The starting design was a helical minibinder of 94 residues, and it had no well-defined resting place on its target, Protein SlyX from Pseudovibrio. All structures and binding outcomes described here were computed, not measured.

Target sequence: MSKSLEERVDELEMHIAHQNETIETLNDVVSNQAQVLDRLVSAMGQMKDHLLDIQDLVEQTPANQKPPHY

Starting binder sequence: SPESEVDRAKRQYLLGLFLTLLAYDRNIRNTEAIIELVKKNPGQFNAEELEKELKAELKTLKEKRANLAKQVPPPNEEVREVKEEAEEIEAALQ

This is the structural model for those sequences.
């Protein structure tokens, strides 16, 4: 028996503390990733708006005087 | 041609849409896994409050994913091909 009961309890307490830090770190990662996703959705919305503007411009050129619009 | 460029831009937007939906799916799975870890460790400090916060985050992620998914066009060959490409890209990033 190289370790006392007190030493084994201390090691378990440090292991539990590390697990709690890991859980909190993972929660922070989830929050940060959610913020990145919000920025990505916003950028995609801007791209969609620009695409619709380009599509409208193409439909208004002389080559696109033929109806109909879909 | 301008029409070819529009088609290419539409395809790129659709690819981005599927990649973003897959990223939501990954974050949802990760949040669910963390909730299960919290449940299995009920003696940690503030476990009940942390679980509540994670469940609120999960609900928000699911709502945002559902709202974005409304932009997915009806299925056709191109939509299917772009979805498969997004899935391949996501798998390669693992």
């Amino acid at each position: 028996m190289s370790k006392s009961l007190e030493e084994r309890v201390d090691e378990l307490e440090m292991h539990i503390a590390h697990q709690n830090e890991t859980i909190e770190t993972l929660n922070d990662v989830v929050s940060n990733q959610a913020q990145v996703l919000d920025r990505l959705v916003s950028a995609m919305g801007q791209m969609k708006d620009h695409l619709l503007d380009i599509q409208d411009l193409v439909e208004q050129t002389p080559a696109n005087q033929k109806p109909p619009h879909y | 041609s301008p029409e070819s460029e529009v088609d290419r831009a539409k395809r790129q937007y659709l690819l981005g849409l599927f990649l973003t939906l897959l990223a939501y799916d990954r974050n949802i799975r990760n949040t669910e896994a963390i909730i299960e870890l919290v449940k299995k460790n009920p003696g940690q400090f503030n476990a009940e409050e942390l679980e509540k916060e994670l469940k609120a985050e999960l609900k928000t992620l699911k709502e945002k994913r559902a709202n974005l998914a409304k932009q997915v066009p009806p299925p056709n060959e191109e939509v299917r091909e772009v979805k498969e490409e997004a899935e391949e890209i996501e798998a390669a990033l693992q």

## Mutant 1

Changing the binder's V to A at position 6 and L to V at position 54 left predicted binding essentially unchanged. These side chains, in the first and second helices respectively, became smaller, but the binder still could not be placed reliably.

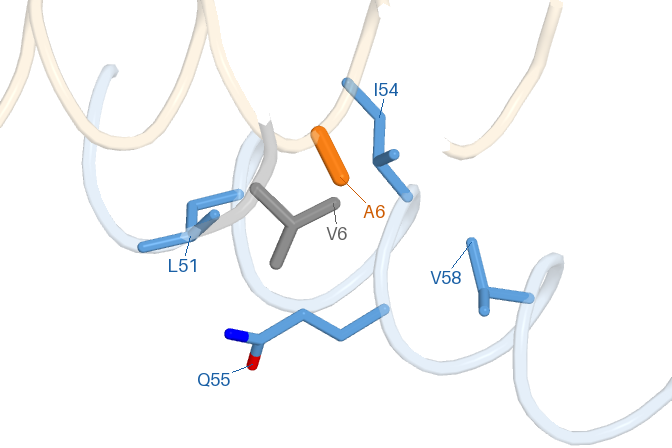
V to A at position 6, with the old side chain gray, the new one orange, and target L51, I54, Q55 and V58 blue. In every panel, a dashed line is a polar contact in that particular model; the text follows the consensus of the predictions, so the two can differ.

## Mutant 2

With G to N at position 16 and L to I at position 17, predicted binding stayed about the same. Both lay in the first helix, and no dependable contacts emerged.

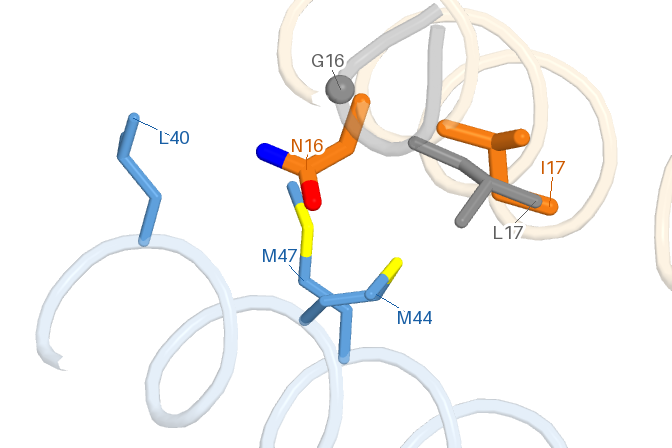
G to N at position 16 and L to I at position 17, with target L40, M44 and M47.

## Mutant 3

Y to L at position 13 and T to V at position 31 made no appreciable difference to predicted binding. Removing two hydroxyl-bearing side chains from the first helix left the placement uncertain, and the starting design remained the running best.

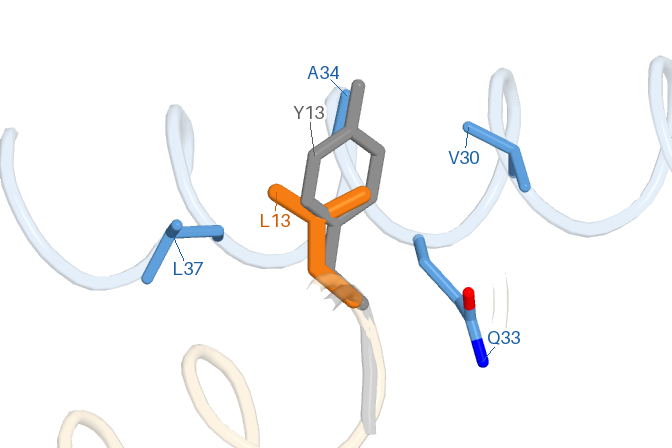
Y to L at position 13, overlaid in the mutant's pose, with target V30, Q33, A34 and L37.

## Mutant 4

After I to V at position 34 and E to L at position 57, predicted binding was greatly improved. The binder now settled along the target helix, its first helix placing V34 against target L26 and its second placing L57 against target V30. Leucine plausibly suited this nonpolar patch better than a charged glutamate, and valine may have fitted more easily than isoleucine, but neither change was tested alone. This became the running best.

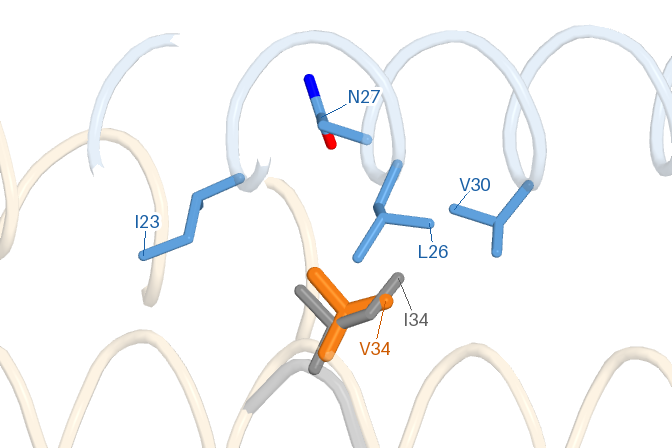
I to V at position 34, with target I23, L26, N27 and V30.

## Mutant 5

L to K at position 37 and L to Y at position 54 sharply reduced predicted binding. Binder L37 had only grazed target I23 and L26, and binder L54 target N27 and V30, yet the mutant lost any reliable placement. A charge beside nonpolar residues, or a bulky ring in limited space, could have been responsible.

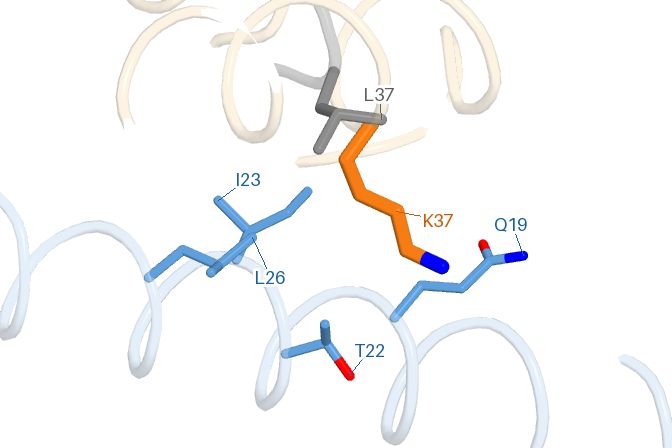
L to K at position 37, with target Q19, T22, I23 and L26.

## Mutant 6

With E to S at position 3 and L to F at position 54, predicted binding was greatly reduced. Binder E3 had lightly brushed target V58, and the mutant had no settled position. Both aromatic replacements at position 54 thus accompanied a large loss, suggesting crowding, although each came with another change.

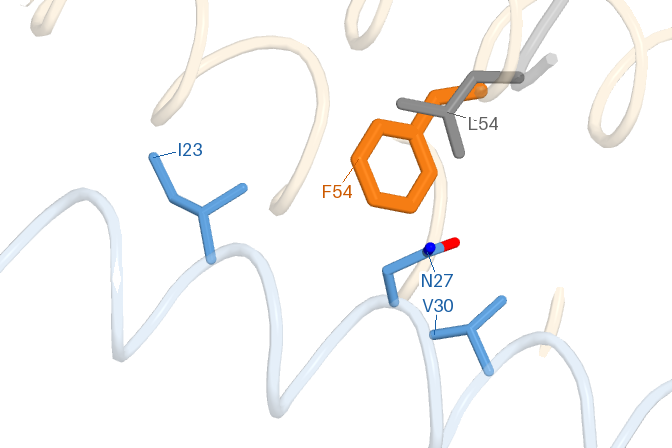
L to F at position 54, with target I23, N27 and V30.

## Mutant 7

T to V at position 20 and L to K at position 50 improved predicted binding. Binder V20 kept threonine's contacts with target L40 and M44, offering these nonpolar residues a methyl group in place of a hydroxyl. In the binder's second helix, L50 had rested on target N27, whereas K50 lay against target E24 and formed a salt bridge with it. Either chemical match may have helped, and both were carried forward.

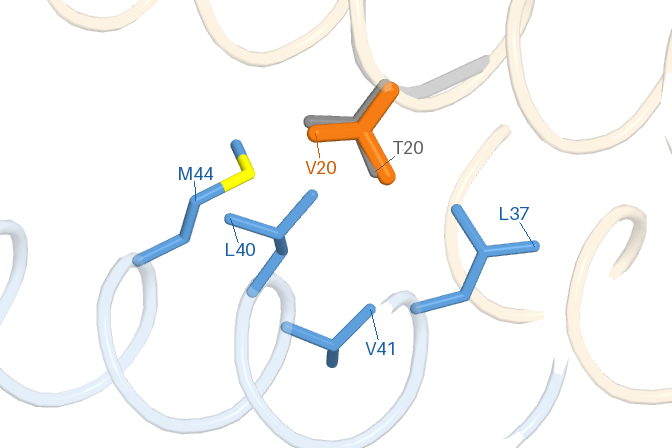
T to V at position 20, with target L37, L40, V41 and M44.

## Mutant 8

Combining Y to H at position 13 with Y to M at position 24 reduced predicted binding severely. Binder Y13 had covered target M44, M47, K48 and L51, and binder Y24 had covered target L37 and V41. The binder now sat differently, with its H13 on target Q33 and A34 and its M24 on target I23. One or both broad tyrosine rings had probably anchored the earlier arrangement.

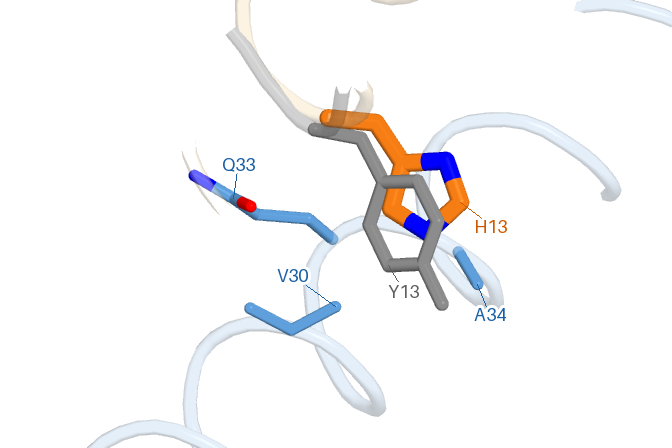
Y to H at position 13, overlaid in the mutant's pose, with target V30, Q33 and A34.

## Mutant 9

For Y to K at position 13 and K to R at position 50, predicted binding was reduced. The binder moved, its K13 meeting target A34 instead of the patch around M44. Binder R50 exchanged lysine's partner, target E24, for salt bridges to target E6, D10 and E13 and contact with V9. The extra charge pairs apparently did not make up for the lost arrangement.

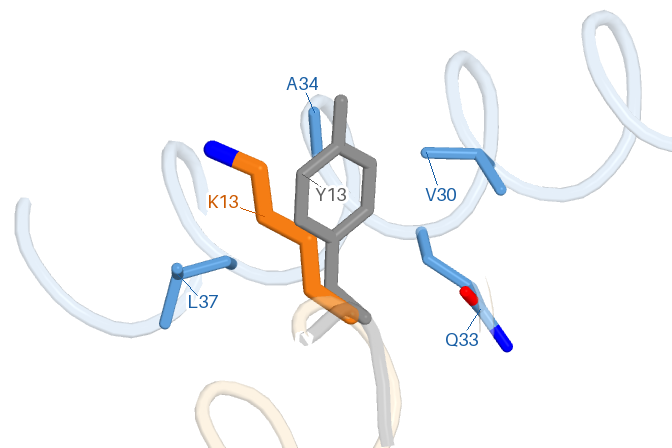
Y to K at position 13, overlaid in the mutant's pose, with target V30, Q33, A34 and L37.

## Mutant 10

Y to L at position 13 and G to N at position 16 greatly reduced predicted binding. In an altered pose, binder L13 lay on target V30 and A34, while binder N16 hydrogen-bonded to target Q33. The glycine had only skimmed target M44. Leucine may have been too small to replace the ring, or asparagine may have crowded a close approach.

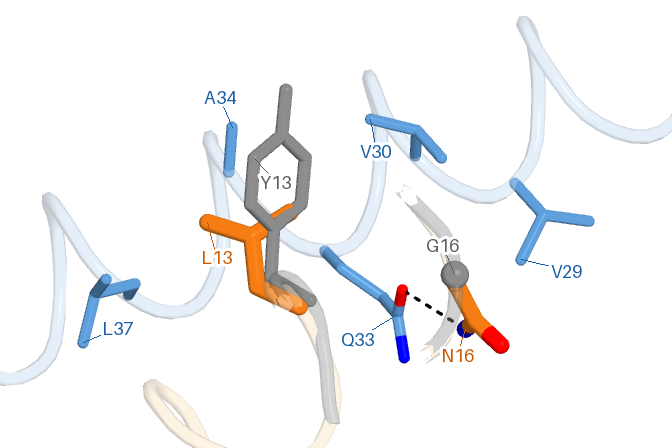
Y to L at position 13 and G to N at position 16, overlaid in the mutant's pose, with target V30, Q33 and A34.

## Mutant 11

Following L to K at position 57 and Q to D at position 71, predicted binding was essentially unchanged. Binder K57 traded leucine's packing against target V30 for a hydrogen bond to target S31. Farther along the second helix, binder D71 turned a glancing contact with target K48 into a salt bridge. However, binder L17 and L61 lost their packing against target M44 and A34, respectively. Polar gains seemed to offset nonpolar losses, and neither change was kept.

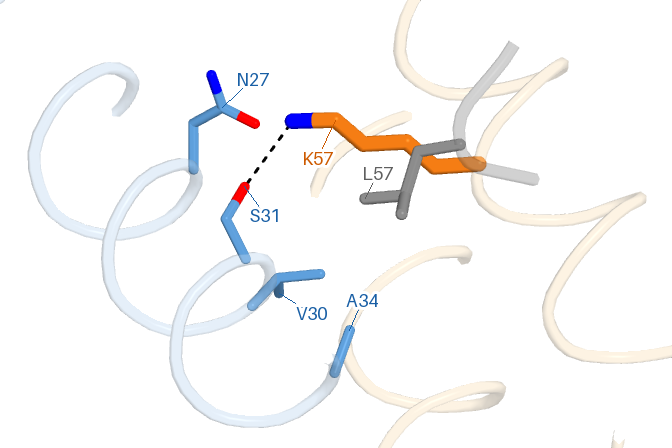
L to K at position 57, with target N27, V30, S31 and A34.

## Mutant 12

K to M at position 10 and L to S at position 54 reduced predicted binding. Binder K10 had leaned on target L51, but the pose shifted and M10 met target L37. Binder S54 made no lasting contact, so leucine's light touch on target N27 and V30 was gone. Either change could have caused the shift.

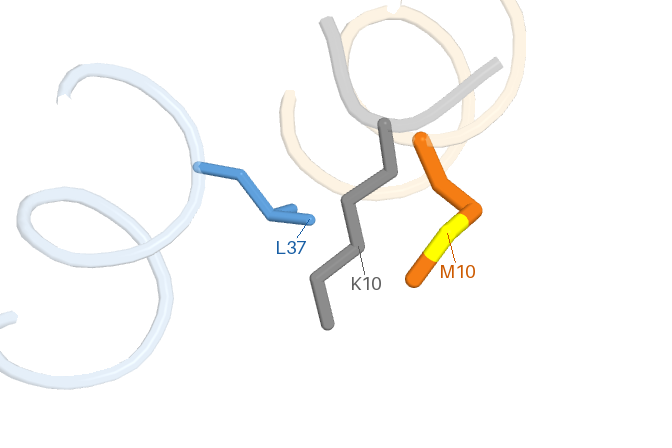
K to M at position 10, overlaid in the mutant's pose, with target L37.

## Mutant 13

With Y to V at position 24 and L to V at position 37, predicted binding was reduced. Binder V24 still reached target L37 but not V41, and binder V20 and L61 lost their packing against target L40 and A34, respectively. These losses in the nonpolar middle of the site probably outweighed the gains: binder V37 packed against target I23, while binder N27 and N30 engaged target Q33.

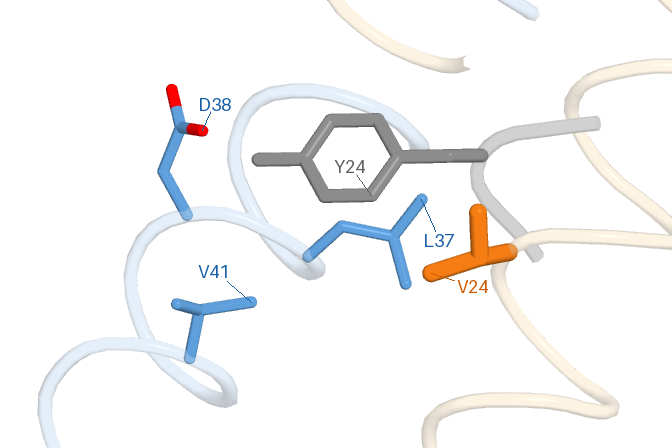
Y to V at position 24, with target L37, D38 and V41.

## Mutant 14

K to F at position 10 and N to Y at position 27 brought a large reduction in predicted binding. The original residues had contacted target L51 and L37, respectively, whereas the mutant could not be placed with confidence. The rings may have been too bulky, though no contacts were available to show this.

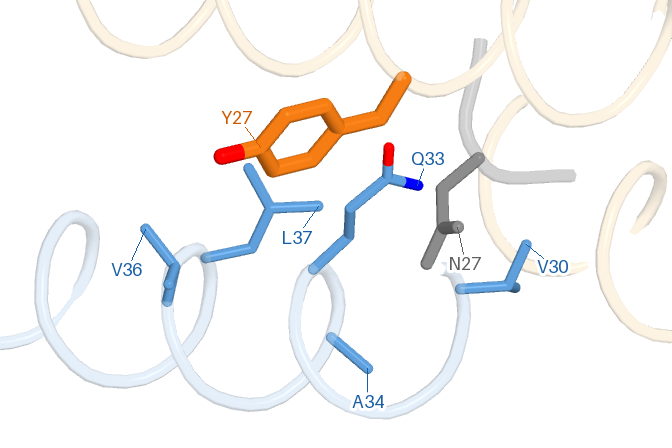
N to Y at position 27, with target V30, Q33, A34 and L37.

## Mutant 15

After V to P at position 20 and Y to M at position 24, predicted binding was sharply reduced. The replaced pair had covered target L37, L40, V41 and M44, and no dependable pose remained. Proline, lacking a backbone amide hydrogen, may have disrupted the first helix, and the loss of tyrosine may also have contributed.

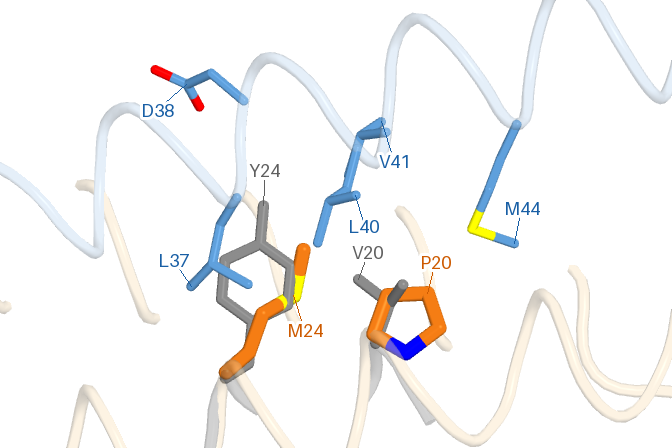
V to P at position 20 and Y to M at position 24, overlaid on the earlier pose, with target L37, L40, V41 and M44.

## Mutant 16

Q to V at position 44 and N to S at position 76 left predicted binding about level. In the loop between the binder's first two helices, V44 kept glutamine's contact with target I23 and added target N20, to which binder F45 gained a backbone hydrogen bond. Position 76, in another loop, had no persistent contact before or after. The added contacts brought no evident benefit, and the running best stood.

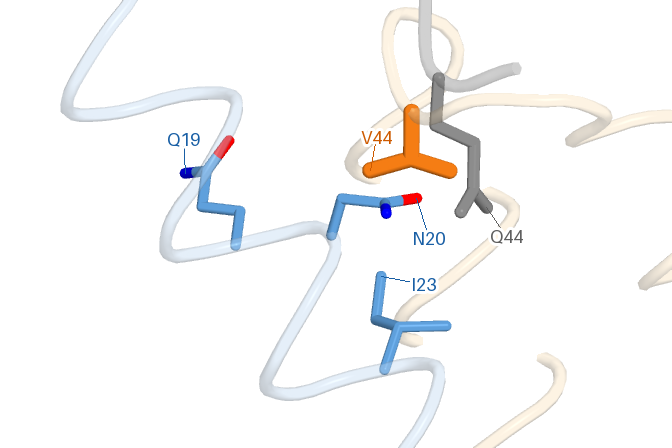
Q to V at position 44, with target Q19, N20 and I23.

## Mutant 17

Pairing Q to V at position 44 with F to P at position 45 improved predicted binding. Binder V44 again met target N20 and I23, and binder P45 rested on target N20, whereas phenylalanine had made no stable contact. Binder L37 and N41 gained packing against target I23 and Q19, respectively, and binder K50 hydrogen-bonded to target N20. Since valine had brought no gain in mutant 16, proline probably made the difference, perhaps by stiffening the loop. Both changes entered the running best.

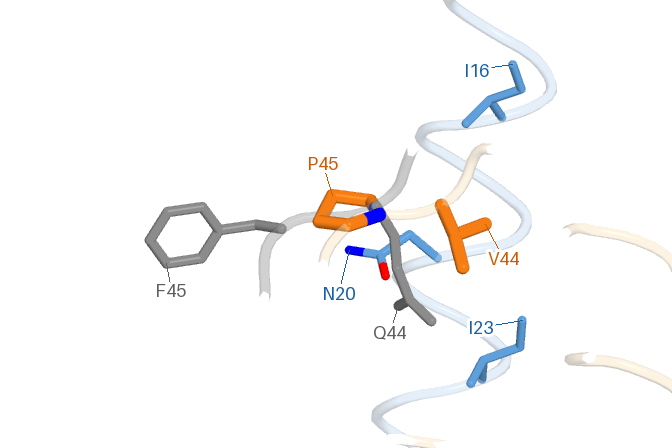
Q to V at position 44 and F to P at position 45, with target I16, N20 and I23.

## Mutant 18

With K to H at position 10 and V to A at position 44, predicted binding was reduced. Binder H10 preserved the contact with target L51, but binder A44 lost target I23 and scarcely reached N20. Although binder N41 gained target I23, binder V38 lost it, and binder P45 and K50 lost their interactions with target N20. This pointed to a poorer fit around the smaller alanine, without excluding an effect of histidine.

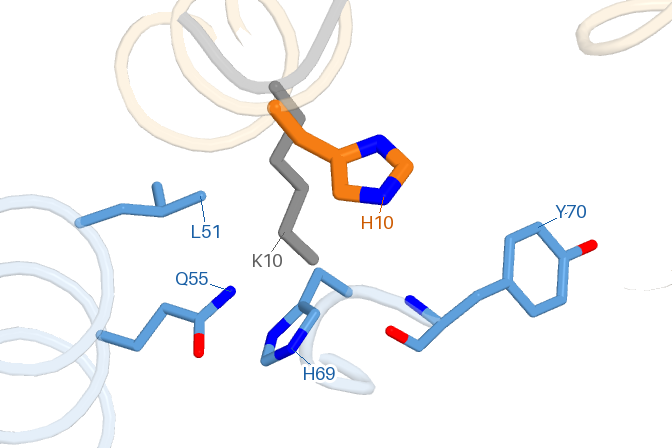
K to H at position 10, with target L51, Q55, H69 and Y70.

## The final design

Mutant 17 was the best overall, with a confidently modelled interface and predicted binding greatly improved over the start. It combined the changes from mutants 4, 7 and 17.

Final binder sequence: SPESEVDRAKRQYLLGLFLVLLAYDRNIRNTEAVIELVKKNPGVPNAEEKEKELKALLKTLKEKRANLAKQVPPPNEEVREVKEEAEEIEAALQ

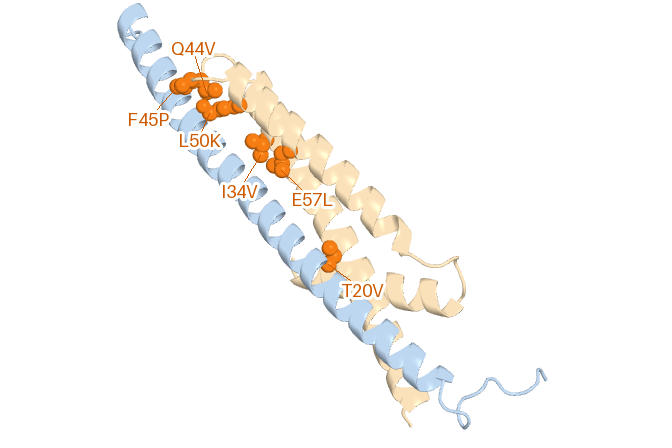
The final complex, with the target pale blue, the binder pale orange and side chains differing from the start as orange spheres.

The predictions favored a long, mostly nonpolar binder face laid along the target helix, although paired changes left individual contributions uncertain. At one end and through the middle, this meant tyrosines at binder positions 13 and 24 and aliphatic side chains at 17 and 20, covering target L37, L40, V41, M44 and K48, with binder K10 on target L51. Binder V34, L37, V38, L57 and L61 continued the aliphatic surface across target I23, L26, V30 and A34, and a loop carrying V44 and P45 closed against target N20. Polar residues completed the fit: binder K50 and K64 paired with target E24 and D38, and binder N27 hydrogen-bonded to the backbone of target V30.

The predictions disfavored mutants that replaced either interface tyrosine or binder K10, put an aromatic ring at position 27 or 54, placed lysine at 37, or shrank position 44 to alanine. Proline appeared to suit the loop but not the first helix, and new salt bridges or hydrogen bonds brought no predicted gain when they came at the expense of the central nonpolar packing.